# An antibody against the loops of a trigger factor domain

The surface this antibody covered was made mostly of loops, with a few strand residues between them. It included a glycine-rich turn next to a glutamate, a hydrophobic stretch of methionine, isoleucine and proline, and a loop where an aspartate and a tyrosine sat between prolines. The target was the FKBP-type PPIase domain of trigger factor from Prochlorococcus marinus.

Target sequence: GDVAVVSFEGKFTDNNSPIEGGNSDSMDIELEKGQMIPGFVEGIIGMNINDEKTVECTFPKDYPQEDARNRKAKFDIKVKDLKTRELP

Starting antibody Fv: VH: QVQLVQSGAEVKKPGASVKVSCKASGYTFILHSIHWVRQAPGQGLEWMGRIFPKYDTTKYAPRLQDRVTMTRDTSTSTVYMELSSLRSEDTAVYYCARSDLFHMDYWGQGTTVTVSS VL: DVVMTQSPLSLPVTLGQPASISCKSSQSLQLSEGYNFLNWFQQRPGQSPRRLIYWATDRASGVPDRFSGSGSGTDFTLKISRVEAEDVGVYYCMQDRQSPYTFGQGTRLEIK

Folding the sequences together gives this model.
């Protein structure tokens, strides 16, 4: 499956506070697999290298971090690279 | 490059306290939690707690909550773990580890704390 | 607390042969839509733990394809398709479904 290498900054939309662990300078995201936050991966699909986009998501009600549960988030995402994940 | 560098080994007597530091670099310090995990000699790993530096909020393992304190200094990008009322069973290697939304990713080199009379 | 139980605790393996490590949790680690909050770490002799697998099945960046994770709910498996000398060490599963996060006892992999 395809992999996007992204940077992102995340904040809760209700009080604009940073999300614990919601930032990365570089993370590999498999585009065909679901993620813990519905909408995050879907928001990246179709982006090209160096594209930037703000993606809005809502954390699941059963998310492990209690302070994130049911909260809306916005993630400022930049695609740094696109690659195909190869099996040996 | 994300890097977590911990303070050096400590030898302590029962009843004393120890404070271990973990200096972070290569990322935006205040936006990632730092976890502390310890490993007694010949034994497995025990999660002690975590701190979120942006808001100085903590969560501790219930077994340790009366004795552990985690703090941070944002000006030096450093997290501290202090364990009080030390006992011989607190002899362990203490690790700090960074996490993001999805998982614990980068670990410090470990700090050996020896508690002996 | 969620109790994590690994088996075997000691795993001697011949180079080039497969290895399999079981991890069972006392409570389901599965959340919404099949996500499992189960991680695998490798600790080589004298080193800090290193992340191998998250969400039960996803390899961390830089982890060789010979490592794979499977399972859901309460039963999980780490497999090494062909053991190499560099794979010697202790393997831990960990749940981060709920606080306190808890680890299995570890499985020591040795070359026979």
């Amino acid at each position: 499956g395809d992999v996007a290498v992204v940077s992102f900054e995340g904040k809760f939309t209700d009080n604009n506070s940073p999300i614990e662990g919601g930032n990365s300078d570089s993370m590999d995201i498999e585009l065909e697999k679901g993620q813990m936050i519905p909408g995050f991966v879907e928001g990246i699909i179709g982006m090209n290298i160096n594209d930037e986009k703000t993606v809005e998501c809502t954390f699941p009600k059963d998310y492990p971090q209690e302070d994130a549960r049911n909260r809306k988030a916005k993630f400022d995402i930049k695609v740094k690279d696109l690659k195909t994940r190869e099996l040996p | 490059q994300v890097q977590l560098v911990q303070s050096g080994a400590e030898v302590k007597k029962p009843g004393a306290s120890v404070k271990v530091s973990c200096k972070a670099s290569g990322y935006t310090f205040i936006l990632h939690s730092i976890h502390w995990v310890r490993q007694a000699p010949g034994q497995g790993l025990e999660w002690m707690g975590r701190i979120f530096p942006k808001y100085d909020t903590t969560k501790y393992a219930p077994r340790l909550q009366d004795r552990v304190t985690m703090t941070r200094d944002t000006s030096t990008s450093t997290v501290y773990m202090e364990l009080s009322s030390l006992r011989s069973e607190d002899t362990a290697v203490y690790y700090c580890a960074r996490s993001d939304l999805f998982h614990m990713d980068y670990w410090g080199q470990g700090t050996t704390v020896t508690v002996s009379s | 607390d969620v109790v994590m139980t690994q088996s075997p605790l000691s795993l001697p393996v011949t180079l080039g042969q497969p290895a399999s490590i079981s991890c069972k949790s006392s409570q389901s680690l599965q959340l919404s839509e099949g996500y499992n909050f189960l991680n695998w770490f490798q600790q080589r002799p004298g080193q800090s733990p290193r992340r191998l697998i998250y969400w039960a099945t996803d390899r961390a960046s830089g982890v060789p394809d010979r490592f794979s994770g499977s399972g859901s709910g309460t039963d999980f498996t780490l497999k090494i398709s062909r053991v190499e000398a560099e794979d010697v060490g202790v393997y831990y599963c960990m749940q981060d479904r709920q606080s306190p996060y808890t680890f299995g006892q570890g499985t020591r992999l040795e070359i026979k």

Every structure and every change in binding here was computed, and none was measured at the bench.

Antibody residues are marked heavy or light and numbered sequentially along each chain, while residues without a chain name belong to the target. Each variant was compared with the best design so far, which we will call the reference.

## Heavy CDR-H2 and light CDR-L1

The first replacement, heavy F52Y, was predicted to bind more weakly than the starting design. The phenylalanine, in CDR-H2, had rested against the target's E20. With tyrosine there, the complex could not be modelled reliably, so we had no contacts to explain the cost of an added hydroxyl. The start remained the reference.

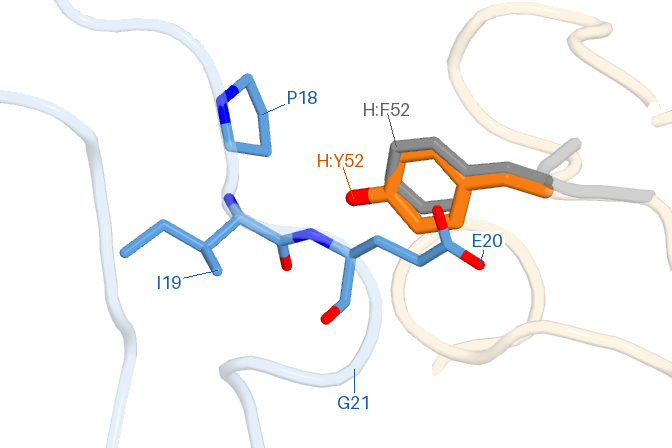
Heavy F52Y is laid onto the earlier design's pose, with the old side chain in gray, the new one in orange, and target residues P18, I19, E20 and G21 in blue. The close-ups each come from a single predicted structure, whose polar contacts are dashed; the text goes by what most predictions agree on, which may be fewer bonds.

With light Y35M, predicted binding was far stronger. This CDR-L1 tyrosine had lain across G34, Q35 and M36 and hydrogen-bonded to the backbone of Q35. Methionine gave those up and touched Y63 instead.

The change spread through the interface. Heavy H32 met G21, light L31 met P60, and light R59 formed a salt bridge with E30. Meanwhile, heavy S33 and heavy R50 stopped packing against E20, and heavy D100 left M27. A flexible side chain in place of a rigid ring may have let the whole antibody settle differently. This variant became the reference.

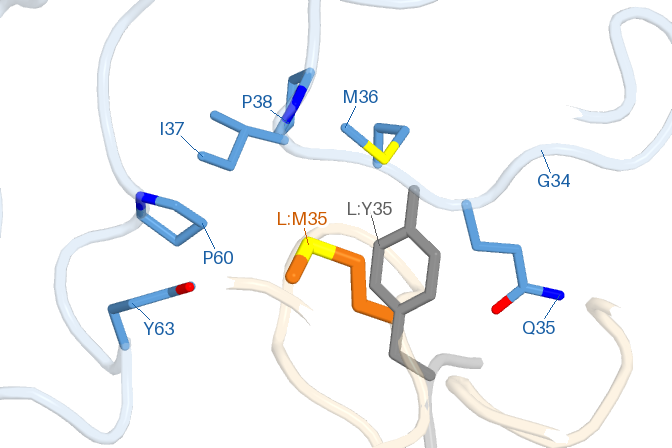
Light Y35M is shown with the target's G34 to P38 stretch, P60 and Y63.

Heavy F52Y was then tried on this new background, and its predicted effect was positive. Tyrosine leaned on E20 just as phenylalanine had, so the contacts did not account for the gain. Notice that the same replacement had now given opposite results, apparently depending on a residue in the other chain. Heavy Y52 was carried forward.

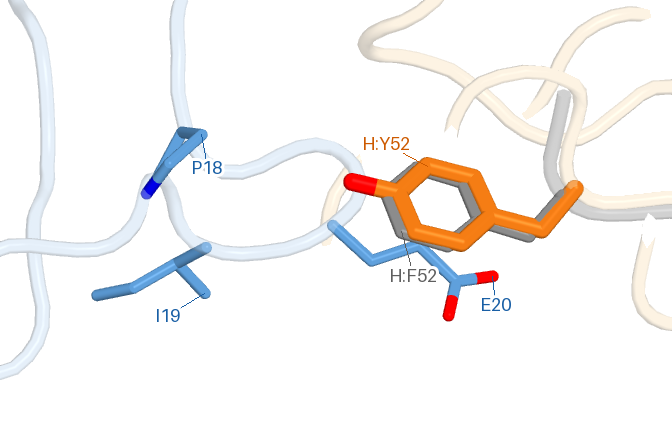
Heavy F52Y appears beside target residues P18, I19 and E20.

## Heavy CDR-H1 and light CDR-L2

Heavy S33G was expected to hurt binding. The serine in CDR-H1 had made a hydrogen bond to E20, whereas glycine kept no consistent contact with the target. A small hydroxyl is a good partner for a carboxylate, and losing it was the likely cost. The serine stayed.

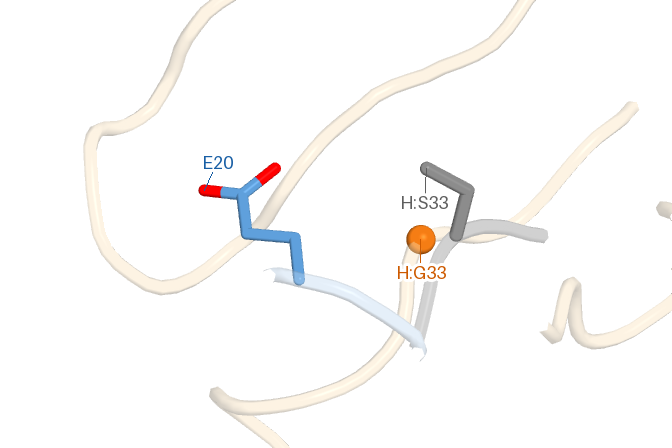
Heavy S33G is drawn with the target's E20.

Light D58N, in CDR-L2, was predicted to bind more tightly. Aspartate and asparagine both sat against G34 and hydrogen-bonded to the Q35 backbone. The differences appeared nearby, where light M35 now touched M36 and the backbone of light N36 bonded to Q35. A neutral amide may have been easier to seat here than a negative charge, particularly as the aspartate had been close to E30 in the starting design. Asparagine joined the reference.

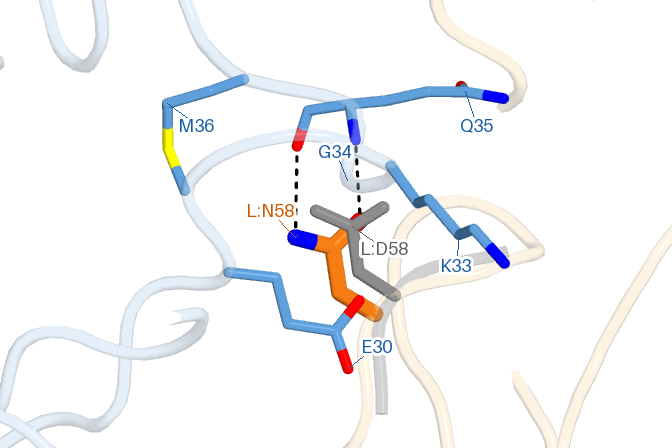
Light D58N is shown among target residues E30, K33, G34, Q35 and M36.

For heavy H32G, predicted binding was far weaker. The CDR-H1 histidine had covered G21 and made a hydrogen bond to N23. The glycine variant gave no trustworthy pose, so any explanation was an inference. Removing the ring presumably sacrificed those interactions and may also have loosened the loop. The histidine was retained.

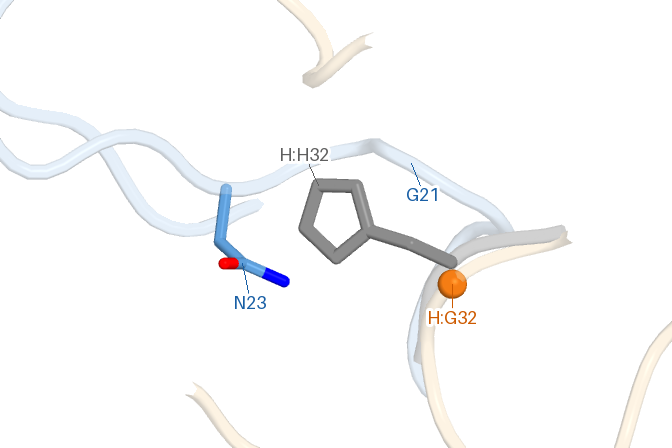
Heavy H32G is overlaid on the earlier design's pose, next to the target's G21 and N23.

## The rim of the interface

Heavy Y55K left predicted binding about the same. The tyrosine, in CDR-H2, had only grazed S17. Lysine formed a salt bridge with D67, and elsewhere light W55 came against Y63. Salt bridges at an exposed edge often gain little, because water already accommodates the separate charges, and that may have been the case here. The reference was unchanged.

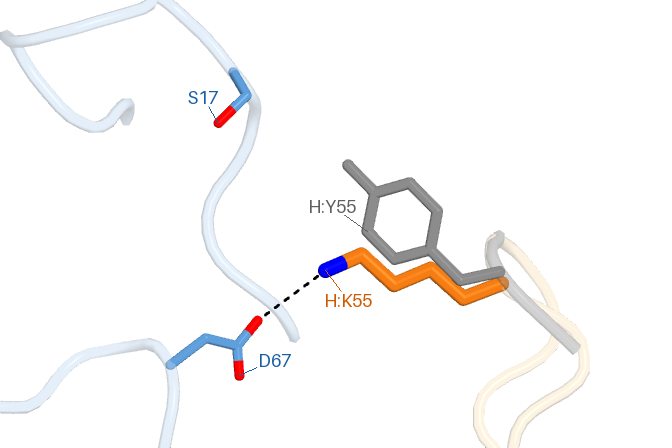
Heavy Y55K appears with target residues S17 and D67.

The predicted effect of light T57I was essentially neutral. In CDR-L2, threonine had brushed E30, K33, G34 and Q35. The larger isoleucine made fuller contact with G34 and Q35, and the framework residue light D65 reached E86. A glycine and a polar glutamine probably offered little hydrophobic surface to reward the extra bulk. This replacement was not kept.

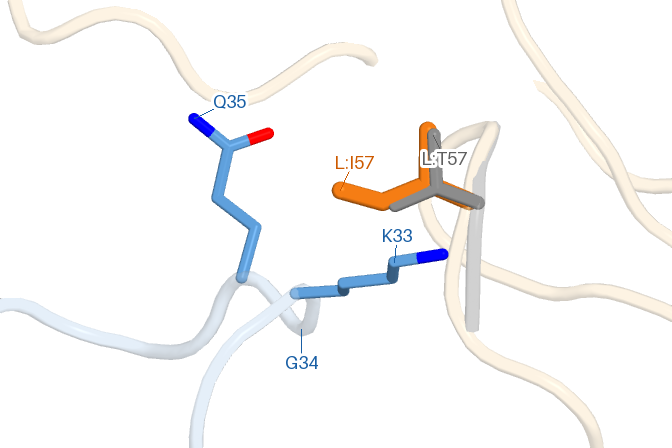
Light T57I is drawn beside the target's K33, G34 and Q35.

Light S61E was inferior to the reference by the score. This CDR-L2 serine had fitted against D28 and hydrogen-bonded to its backbone. Glutamate still touched D28 and found a hydrogen bond to S26, but it placed its own negative charge near the aspartate's. That repulsion, along with the lost backbone bond, seemed to outweigh the gains elsewhere, where light D65 met E86 and light R97 paired with D62. Serine remained.

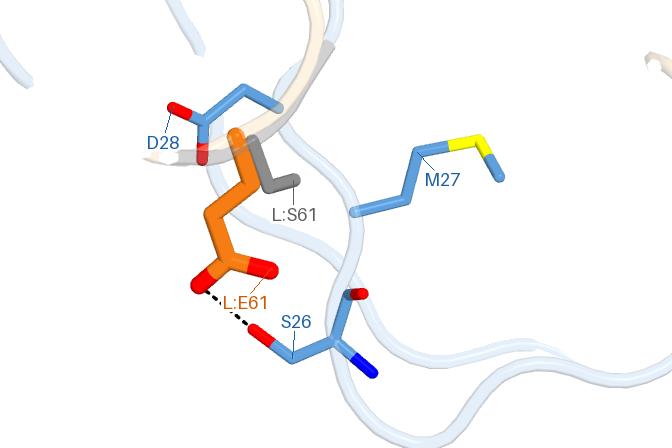
Light S61E is shown with target residues S26, M27 and D28.

## Around the target's Q35 and Y63 loops

Light F37W, in CDR-L1, was predicted to bind more weakly. Tryptophan lay against Y63 and P64, as phenylalanine had, but light L31 lost its contact with P60. The bigger ring found no new partner and may have pushed its own loop away from the target. The variant was set aside.

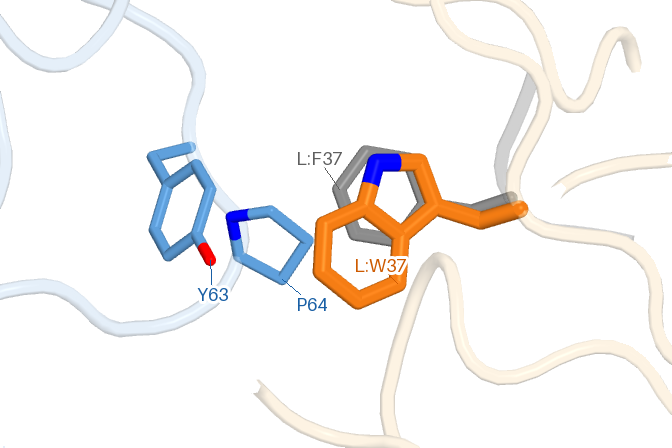
Light F37W appears against the target's Y63 and P64.

Light N58I had a negative predicted effect. Asparagine had touched G34 and bonded to the Q35 backbone, while isoleucine, whose side chain cannot form hydrogen bonds, simply rested on Q35. Light M35 also lost M36, and light N36 lost its backbone bond to Q35. Those were the very contacts that had arrived with asparagine. Taken with the aspartate result, this suggested a preference for a polar but uncharged side chain, and light N58 stayed.

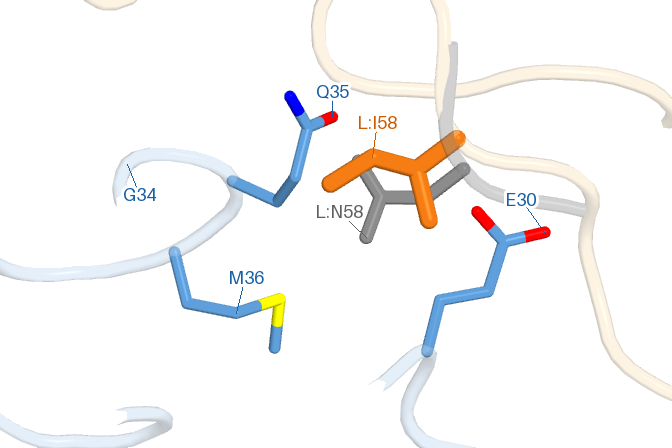
Light N58I is drawn with target residues E30, G34, Q35 and M36.

Light M35Y, which restored the starting residue, was far inferior by the score. In the reference, methionine had been lying against M36 and I37. Tyrosine contacted Q35, M36 and P38 and hydrogen-bonded to the M36 backbone, but the bond from the light N36 backbone to Q35 disappeared. The ring seemed to make its own contacts at the expense of the surrounding loop's fit. Methionine was kept.

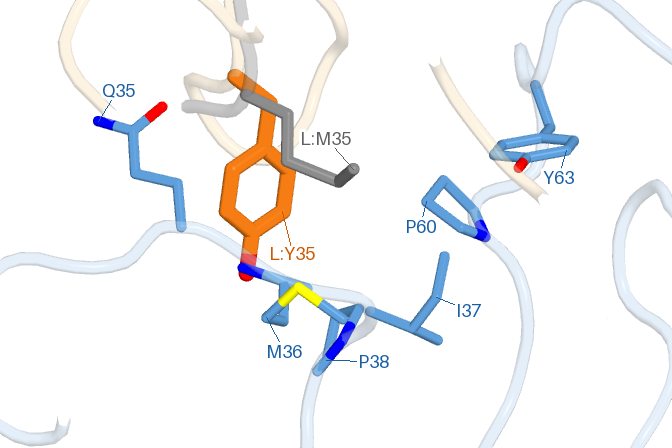
Light M35Y is shown beside the target's Q35 to P38 stretch, P60 and Y63.

Light F37L was expected to help binding. Where phenylalanine had touched both Y63 and P64, leucine touched only P64, and light L31 also let go of Y63 and P64. In exchange, light W55 met Y63, light M35 reached P38, and light R97 formed a salt bridge with D62.

We could now see a trend with size, since leucine ranked above phenylalanine and phenylalanine above tryptophan. The smaller side chain probably gave its neighbours room to settle. This variant became the reference.

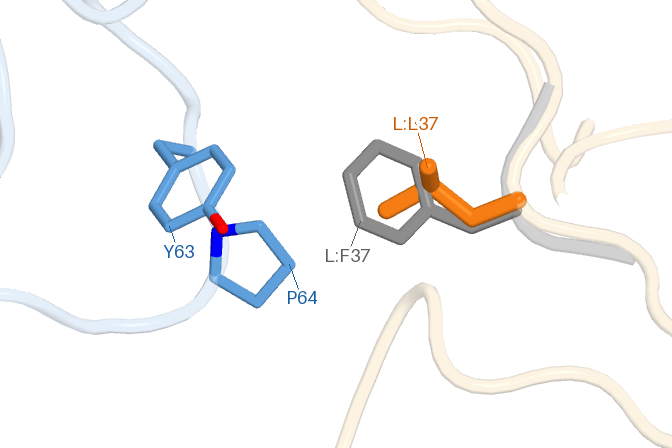
Light F37L appears with target residues Y63 and P64.

## The CDR-H2 edge and the CDR-L1 loop

Heavy Y55K, made on the updated reference, produced no appreciable change in predicted binding. Here the tyrosine had no lasting contact with the target, and lysine again paired with D67. On neither background did that salt bridge translate into an advantage, so the tyrosine stayed.

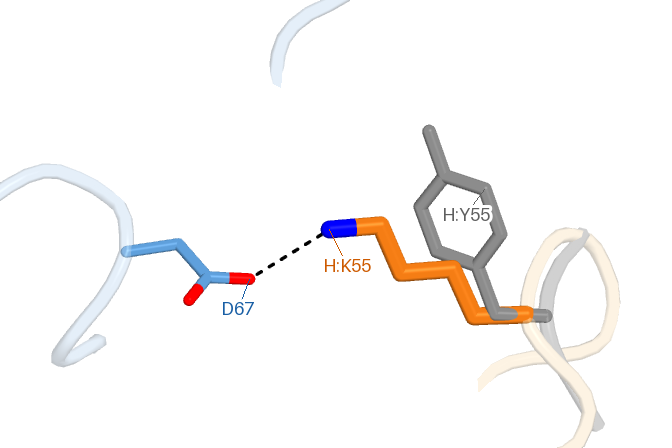
Heavy Y55K is drawn next to the target's D67.

With light M35Y, now alongside light L37, predicted binding was weaker. Methionine had spanned Q35, M36, P38 and P60. Tyrosine packed against only Q35 and P38, while bonding to the M36 backbone. Light N58 gained contact with Q35, but light N36 lost both its backbone and side-chain hydrogen bonds to that residue.

Disturbing light N36 could not be the whole explanation, because methionine had been favored before those bonds appeared. A better fit for the flexible side chain was the reading consistent with every comparison at this position. The reference kept its methionine.

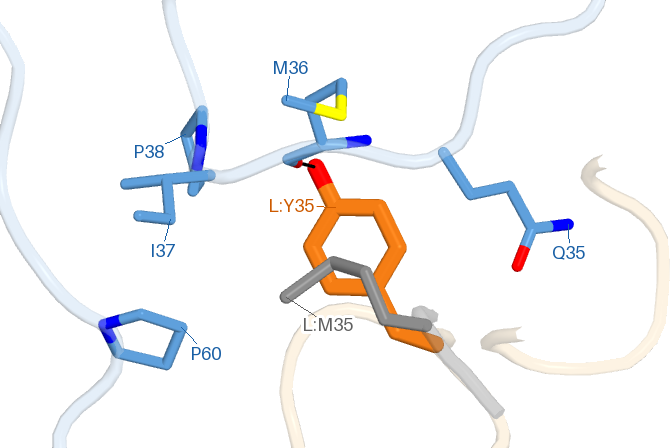
Light M35Y is shown among target residues Q35, M36, I37, P38 and P60.

## The interface as a whole

The best design overall carried heavy F52Y together with light Y35M, light F37L and light D58N. It was predicted to bind far more tightly than the start, and its interface was modelled with confidence.

Final sequence: VH: QVQLVQSGAEVKKPGASVKVSCKASGYTFILHSIHWVRQAPGQGLEWMGRIYPKYDTTKYAPRLQDRVTMTRDTSTSTVYMELSSLRSEDTAVYYCARSDLFHMDYWGQGTTVTVSS VL: DVVMTQSPLSLPVTLGQPASISCKSSQSLQLSEGMNLLNWFQQRPGQSPRRLIYWATNRASGVPDRFSGSGSGTDFTLKISRVEAEDVGVYYCMQDRQSPYTFGQGTRLEIK

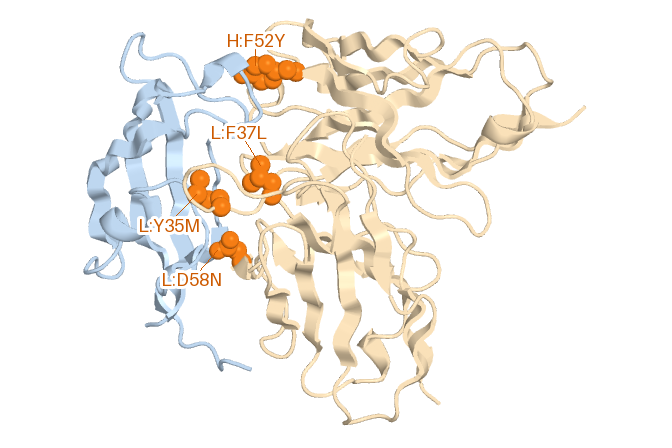
The whole final complex is shown with the target in pale blue, the antibody in pale orange, and the side chains that differ from the start as orange spheres.

So what did this target want from a binder? Along its E20 to N23 turn, the predictions favored side chains that could form hydrogen bonds, with histidine at heavy 32 and serine at heavy 33. Tyrosine was preferred at heavy 52, though only once light M35 was present. In CDR-H3, heavy L101 lay against F59 and F75 and heavy F102 against M27 and M36. These looked like hydrophobic anchors, although no variant tested them.

Around the Q35 and Y63 loops, the predictions favored a flexible methionine at light 35, a modestly sized leucine at light 37, and a neutral, hydrogen-bonding asparagine at light 58. Beside D28, they preferred a small, uncharged serine at light 61.

They argued against glycine at heavy 32 or 33, aromatic bulk at light 35 or 37, isoleucine at light 58, and negative charge at light 58 or 61. Extra contacts at the rim, from heavy 55 or light 57, made little difference. On the light chain especially, the favored side chains were those that appeared to let their neighbours fit the target as well.